Designing a minibinder against thioredoxin

The target is thioredoxin, a small protein that reduces disulfide bonds in other proteins.

Target sequence: MSVTELTDATFDEQISGTEGVTVVDFWAPWCGPCRMVAPVIEELAAEYAGQVHFAKVNVDENQQVAGAFGIRSIPTIGFFKDGEPIGSVVGAYPKEALQQVIEQVRTGEADAA

Starting binder, 74 residues: MTLEELKKIKVDEMEEMEELLEEYAEENDLTVDIQFENNKGMSNVQIYDKDGEEVIAGIILLTKDDKYTLIVLQ

Predicted complex (target, then binder):
Amino acid sequence: MSVTELTDATFDEQISGTEGVTVVDFWAPWCGPCRMVAPVIEELAAEYAGQVHFAKVNVDENQQVAGAFGIRSIPTIGFFKDGEPIGSVVGAYPKEALQQVIEQVRTGEADAA
Amino acid sequence: MTLEELKKIKVDEMEEMEELLEEYAEENDLTVDIQFENNKGMSNVQIYDKDGEEVIAGIILLTKDDKYTLIVLQ
């Protein structure tokens, strides 16, 4: 189980180099609901190891990434496929709800274009 | 149409899904808000009751077969 920490310096390179689905947790330390989502993301990362990549971005420390993706509310769970953003889910949701989205993106293949 | 029926529908155009959600909300005395602004593959949906409380949260997802489907998050 590995949730990769991404920064303004590493985000583009890491995301563009990743094949398949990447789920990105946009969070901040002051965000109470973000703390409830973090363990859910860790569980999913363990369950999807080798199938789906998971990452996180502290938006307080990485404002360029947050700005580039228009993050206006946290937690926001961003979905990327083959390095391209395909969408996001805003808010804190149960594991089962996030898993349903991940399965649709992974198998049903949502496209950005 | 019930929420469970909506979750099974796939439509060819976002506008069709929007109309179905608006009809559902009207039939149930609810208000729907759809966020179209980000990435064309996912749109966030919130549905509120008459008191302004969020009662449904979901997404409209564009699948590879070029169909829109609703996923209910909460």

The site centres on the target's strand from Ile86 to Val90, the loop holding Tyr93 and the helix carrying Ala97, Val101 and Gln104. All structures and binding changes here are computed predictions, not experimental observations. Each design makes one or two swaps in the reference, the best binder so far, and is compared with it. Swapped residues are always the binder's, and the residues they touch are the target's.

Q: Leu73, on the binder's fourth strand, packs against Val89, Tyr93 and Ala97. What does L73I do?

A: It brings a large predicted gain and becomes the reference. Ile73 keeps those partners and adds Val101. The binder also shifts: its Asp33 forms a salt bridge with target Arg72, and its Asn39 and Lys40 meet target Phe69 and Ala68, while some earlier packing is lost. Isoleucine's strand-favoring, branched shape may seat the binder better.

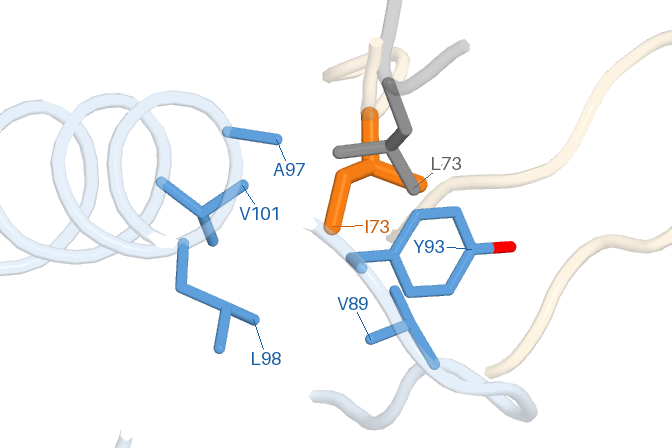
L73I near target Val89, Tyr93, Ala97 and Val101, with the old side chain gray, the new one orange and target residues blue. In every panel, a dashed line is a polar contact in that particular model; some don't hold up in repeat predictions, and the text doesn't count them.

Q: Ile71, on the same strand, rests against Gln104 and Ala110. How does I71L fare?

A: The predicted loss is large, and the model cannot place the binder reliably. Leucine is equally hydrophobic, so branching next to the backbone may be what matters.

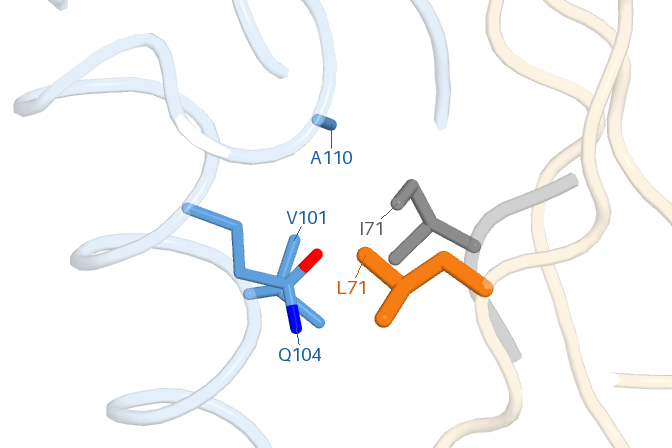
I71L beside target Val101, Gln104 and Ala110.

Q: Lys40, in a binder loop, lies against Ala68 and Phe69. What follows from K40P?

A: A large predicted loss follows, with no dependable pose. Proline restricts the backbone and lacks lysine's reach, either of which could unseat the loop.

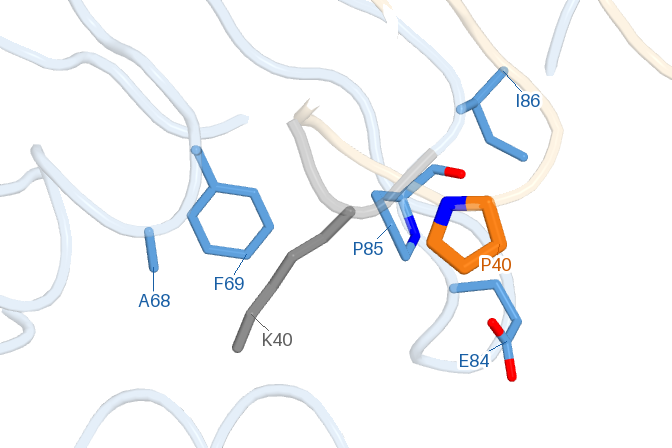
K40P laid onto the reference pose, near target Ala68 and Phe69.

Q: Met42, in that loop, nestles among Phe69, Phe80, Pro85, Gly87 and Ser88. What about M42I?

A: The model predicts a large loss and leaves the binding position uncertain. A shorter, branched side chain probably cannot follow the space that flexible methionine fills.

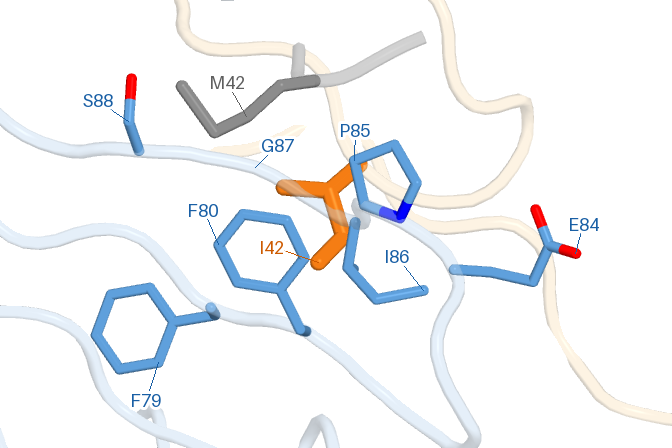
M42I laid onto the reference pose, near target Phe80, Pro85, Gly87 and Ser88.

Q: Ile71 packs against Gln104 and Ala110. What happens with I71H?

A: Predicted binding suffers a large loss. His71 hydrogen-bonds to Gln104 but leaves Ala110, and the binder's loop loses its packing on target Ala68 and Phe69. A polar bond seems a poor substitute for isoleucine's fit.

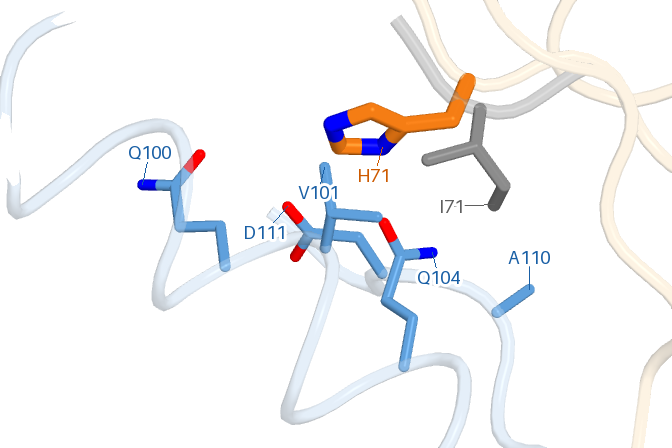
I71H near target Val101, Gln104 and Ala110.

Q: Asn44, on the second strand, hydrogen-bonds to the backbone and side chain of Ser88. How does N44F compare?

A: It gives a large predicted loss, and no convincing pose emerges. Phenylalanine's side chain cannot make those bonds and may crowd the target strand.

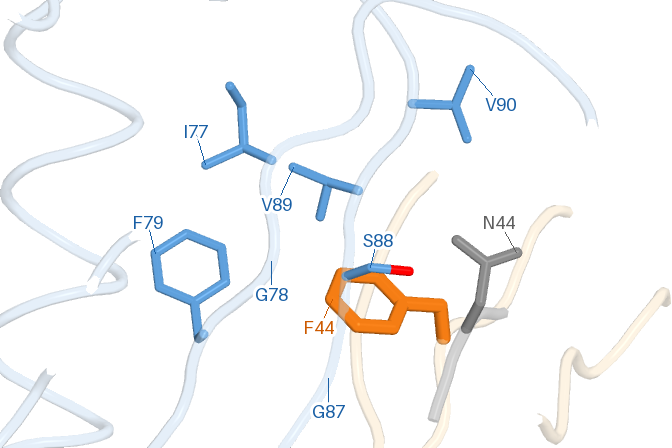
N44F laid onto the reference pose, near target Gly87, Ser88 and Val90.

Q: In the loop, Asn38 grazes Ala68 and Asn39 packs against Phe69. What do N38E and N39S do together?

A: The pair yields a predicted gain and is carried forward. Glu38 only brushes Ala68, Phe69 and Gly70, while Ser39 stays on Phe69. Binder Gln35 now hydrogen-bonds to target Arg72 and the Gly70 backbone. The loop may settle more favorably, though neither swap can be credited alone.

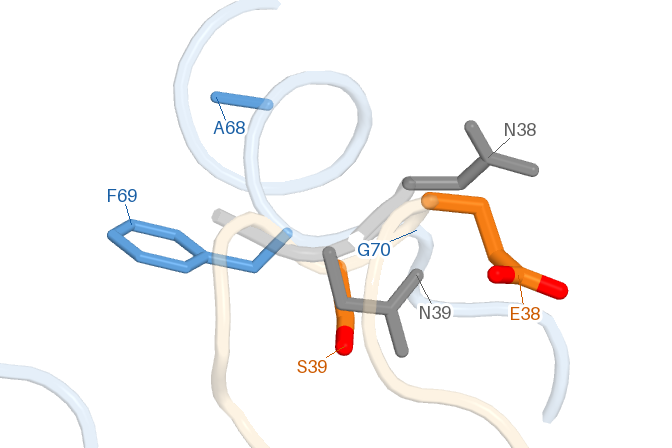
N38E and N39S beside target Ala68, Phe69 and Gly70.

Q: Ser39 touches Phe69, and Lys40 touches Ala68 and Phe69. What comes of S39R with K40E?

A: The result is a large predicted loss. Arg39 finds no lasting partner, and Glu40 merely skims Ala68 and Pro85. Losing the packing on Phe69 is a plausible cause, but either swap could be responsible.

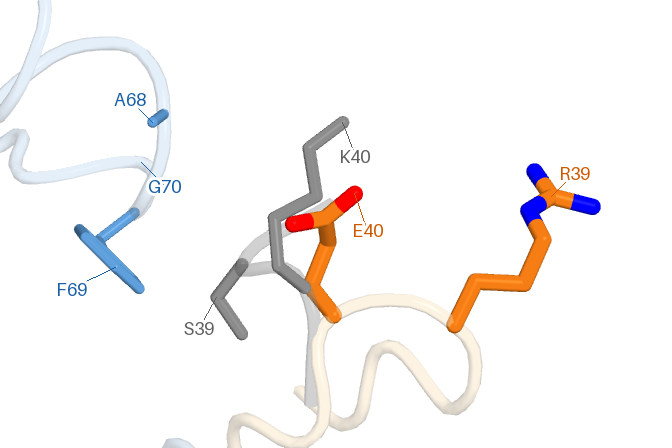
S39R and K40E near target Ala68, Phe69 and Gly70.

Q: Ile73 sits among Val89, Tyr93, Ala97 and Val101. What is the effect of I73A?

A: A large loss is predicted. Ala73 hardly reaches Ala97 and Val101, and the binder shifts, giving up contacts with target Phe69, Gly70 and Arg72. This hydrophobic patch apparently needs enough bulk to fix the binder's orientation.

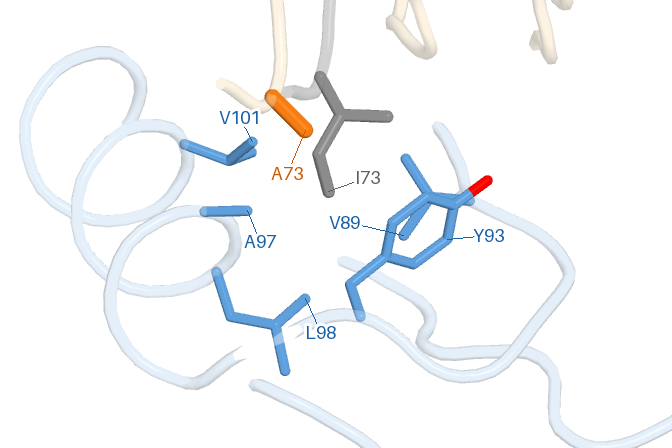
I73A facing target Val89, Tyr93, Ala97 and Val101.

Q: Ile59, on the third strand, packs against Gly87 and Ser88. How does I59F do?

A: It earns a predicted gain and becomes the reference. Phe59 contacts Phe79, Gly87, Val89, Val101 and Val105, so the ring probably fills a hydrophobic groove between the target's sheet and helix. Binder Gln46 also meets target Val90, and binder Ile73 reaches Leu98.

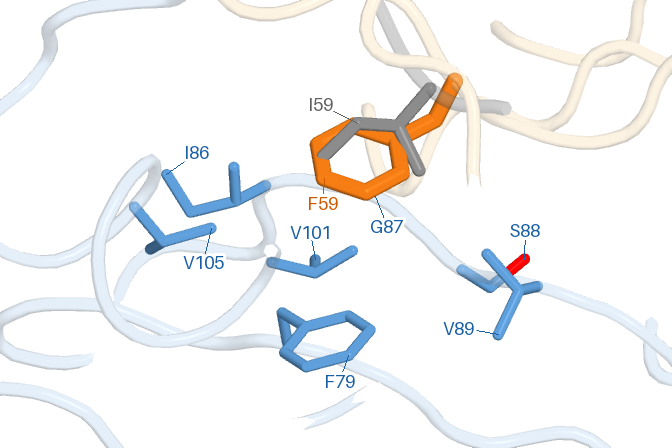
I59F among target Phe79, Gly87, Val89, Val101 and Val105.

Q: Lys40 leans on Ala68 and Phe69, and Phe59 lies between Phe79, Val89 and the helix. What about K40P with F59L?

A: Together they produce a large predicted loss and no trustworthy pose. K40P did the same alone in an earlier reference, so this says little about leucine at 59.

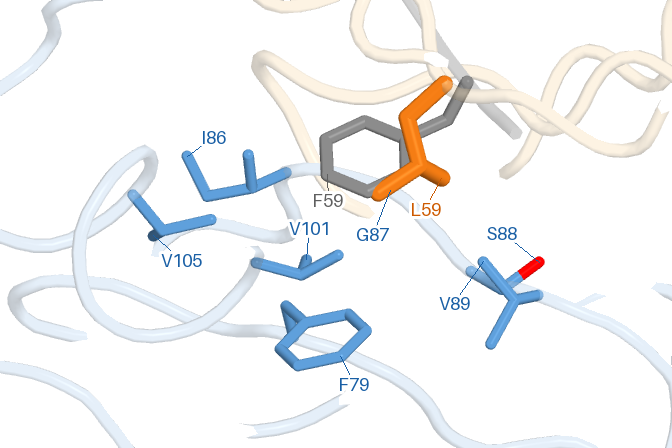
F59L laid onto the reference pose, near target Phe79, Val89, Val101 and Val105.

Q: Ser43, on the second strand, pairs backbones with Ile86 and Ser88, and its hydroxyl bonds to the Ile86 backbone. Gln74, at the binder's tip, grazes Tyr93, Pro94 and Ala97. What do S43A and Q74L do?

A: They cause a large predicted loss. Ala43 makes no stable contact, Leu74 only brushes Tyr93, and contacts with target Phe69, Gly70 and Arg72 disappear. The missing hydroxyl may loosen the strand pairing, although the swaps are not separated.

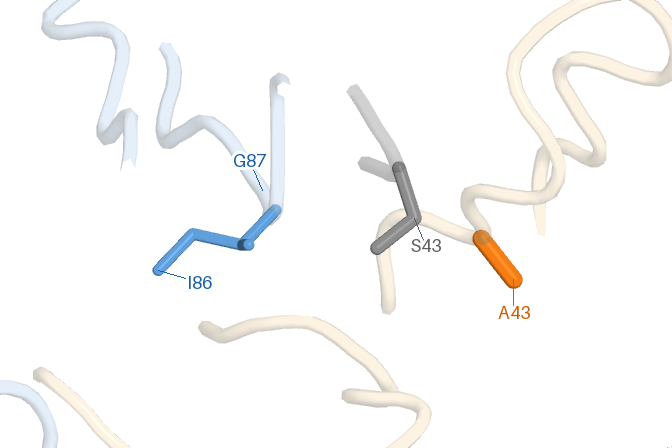
S43A beside target Ile86 and Gly87.

Q: Asn44 bonds to Ser88. Lys64, in a loop, makes a backbone bond with Gly108 and a salt bridge with Glu109. How do N44S and K64I fare?

A: Here the model predicts a large loss. Ser44 scarcely touches Ser88 and Val90. Ile64 keeps the backbone bond and packs on Gly108 and Glu109, but cannot form the salt bridge. Either lost polar interaction could matter.

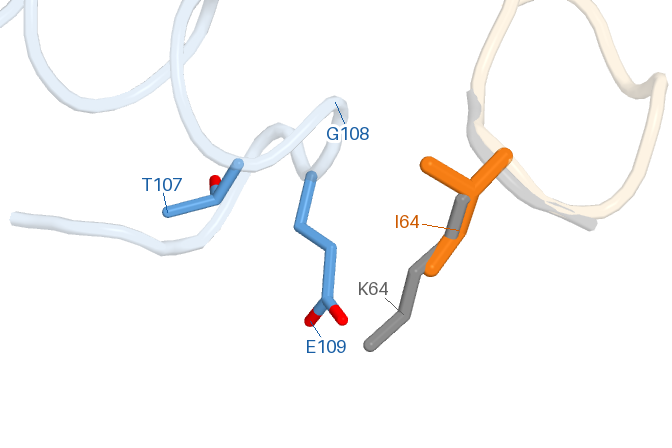
K64I near target Thr107, Gly108 and Glu109.

Q: Ser43 hydrogen-bonds with Ile86 and Ser88. What does S43N do alone?

A: A loss is predicted, though a moderate one. Asn43 still bonds to Ser88 through its backbone but releases Ile86, and binder Asn44 loses its bond to the Ser88 backbone. Serine's short hydroxyl seems to suit this tight pairing better than an amide.

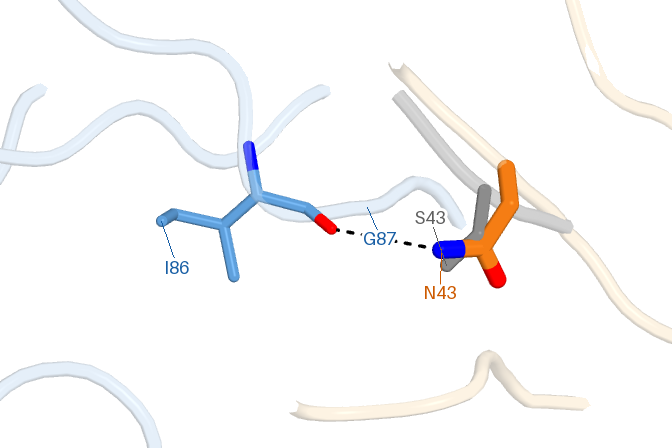
S43N next to target Ile86 and Gly87.

Q: Met42 packs among Phe69, Phe80, Pro85, Gly87 and Ser88, while Gly58, on the third strand, lightly touches Ser88 and Val89. What follows from M42W with G58H?

A: The predicted loss is large, and the binder's placement is unresolved. Both swaps add bulk near the target strand, so crowding by either is plausible.

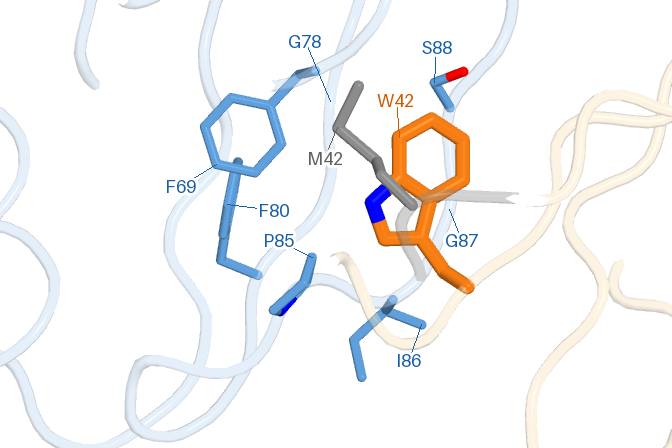
M42W laid onto the reference pose, near target Phe69, Phe80 and Pro85.

Q: Ser43 bonds to Ile86 and Ser88, and Gly58 skims Ser88 and Val89. What about S43L with G58M?

A: This design shows a large predicted loss with no reliable pose. Leucine removes the hydroxyl and methionine adds a side chain where there was none. Either might disturb the strand pairing.

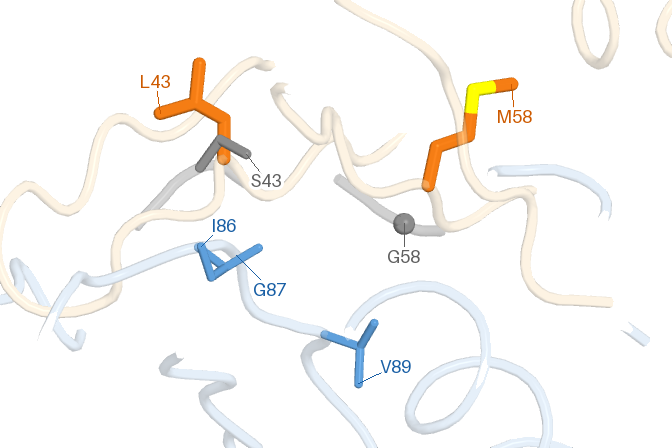
S43L and G58M laid onto the reference pose, near target Ile86, Gly87 and Val89.

Q: Met42 still touches Phe69, Phe80, Pro85, Gly87 and Ser88. What does M42I do now that the reference carries N38E, N39S and I59F?

A: Again there is a large predicted loss, this time with a pose to inspect. Ile42 misses Phe80 while keeping the other partners, and neighboring binder Ser43 loses its bonds to Ile86. That supports the idea that methionine's reach and flexibility matter.

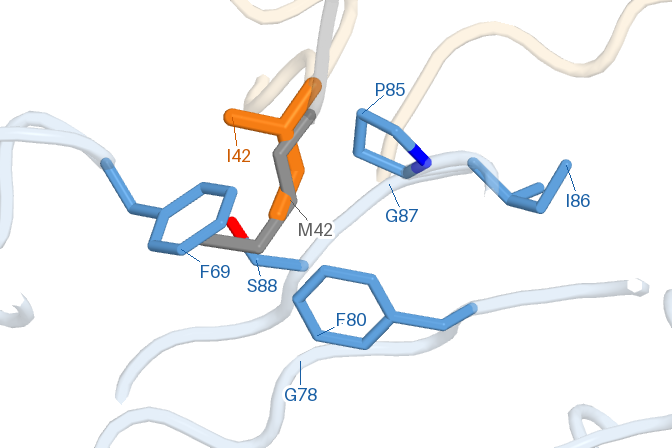
M42I among target Phe69, Phe80, Pro85, Gly87 and Ser88.

The best design overall carries L73I, N38E, N39S and I59F. It shows a large predicted gain over the start, and its interface is modelled with confidence.

Final binder: MTLEELKKIKVDEMEEMEELLEEYAEENDLTVDIQFEESKGMSNVQIYDKDGEEVIAGFILLTKDDKYTLIVIQ

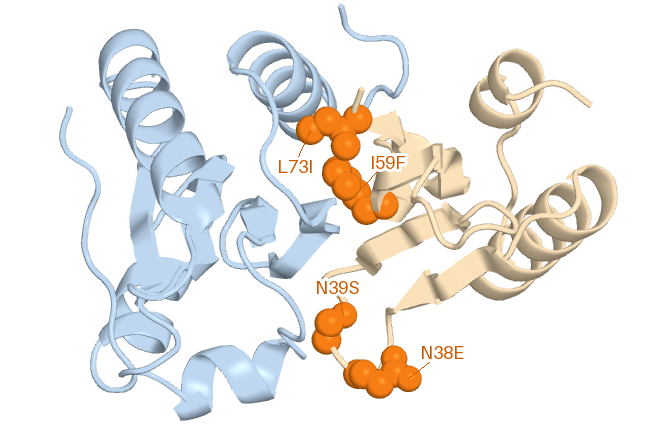
The final complex, with the target pale blue, the binder pale orange and side chains that differ from the start as orange spheres.

The predictions favor a binder that pairs with the target's Ile86 to Ser88 strand and fills the hydrophobic surfaces on either side. At binder position 73 they favor isoleucine against target Val89, Tyr93 and the helix, and at 59 phenylalanine reaching Phe79, Val101 and Val105. Position 71 prefers isoleucine to leucine or histidine, and 42 prefers flexible methionine extending to target Phe80. The pairing itself suits small hydrogen-bonding side chains, the binder's Ser43 and Asn44.

Around the edges, the favored design keeps binder Ser39 and Lys40 against target Phe69, and has salt bridges from binder Asp33 to target Arg72 and from binder Lys64 to target Glu109, though no swap isolates these bridges. The predictions argue against proline at 40, isoleucine at 42, alanine at 73 and larger side chains at 43 or 44. Bulk at 58 is also suspect, but it appears only alongside other swaps.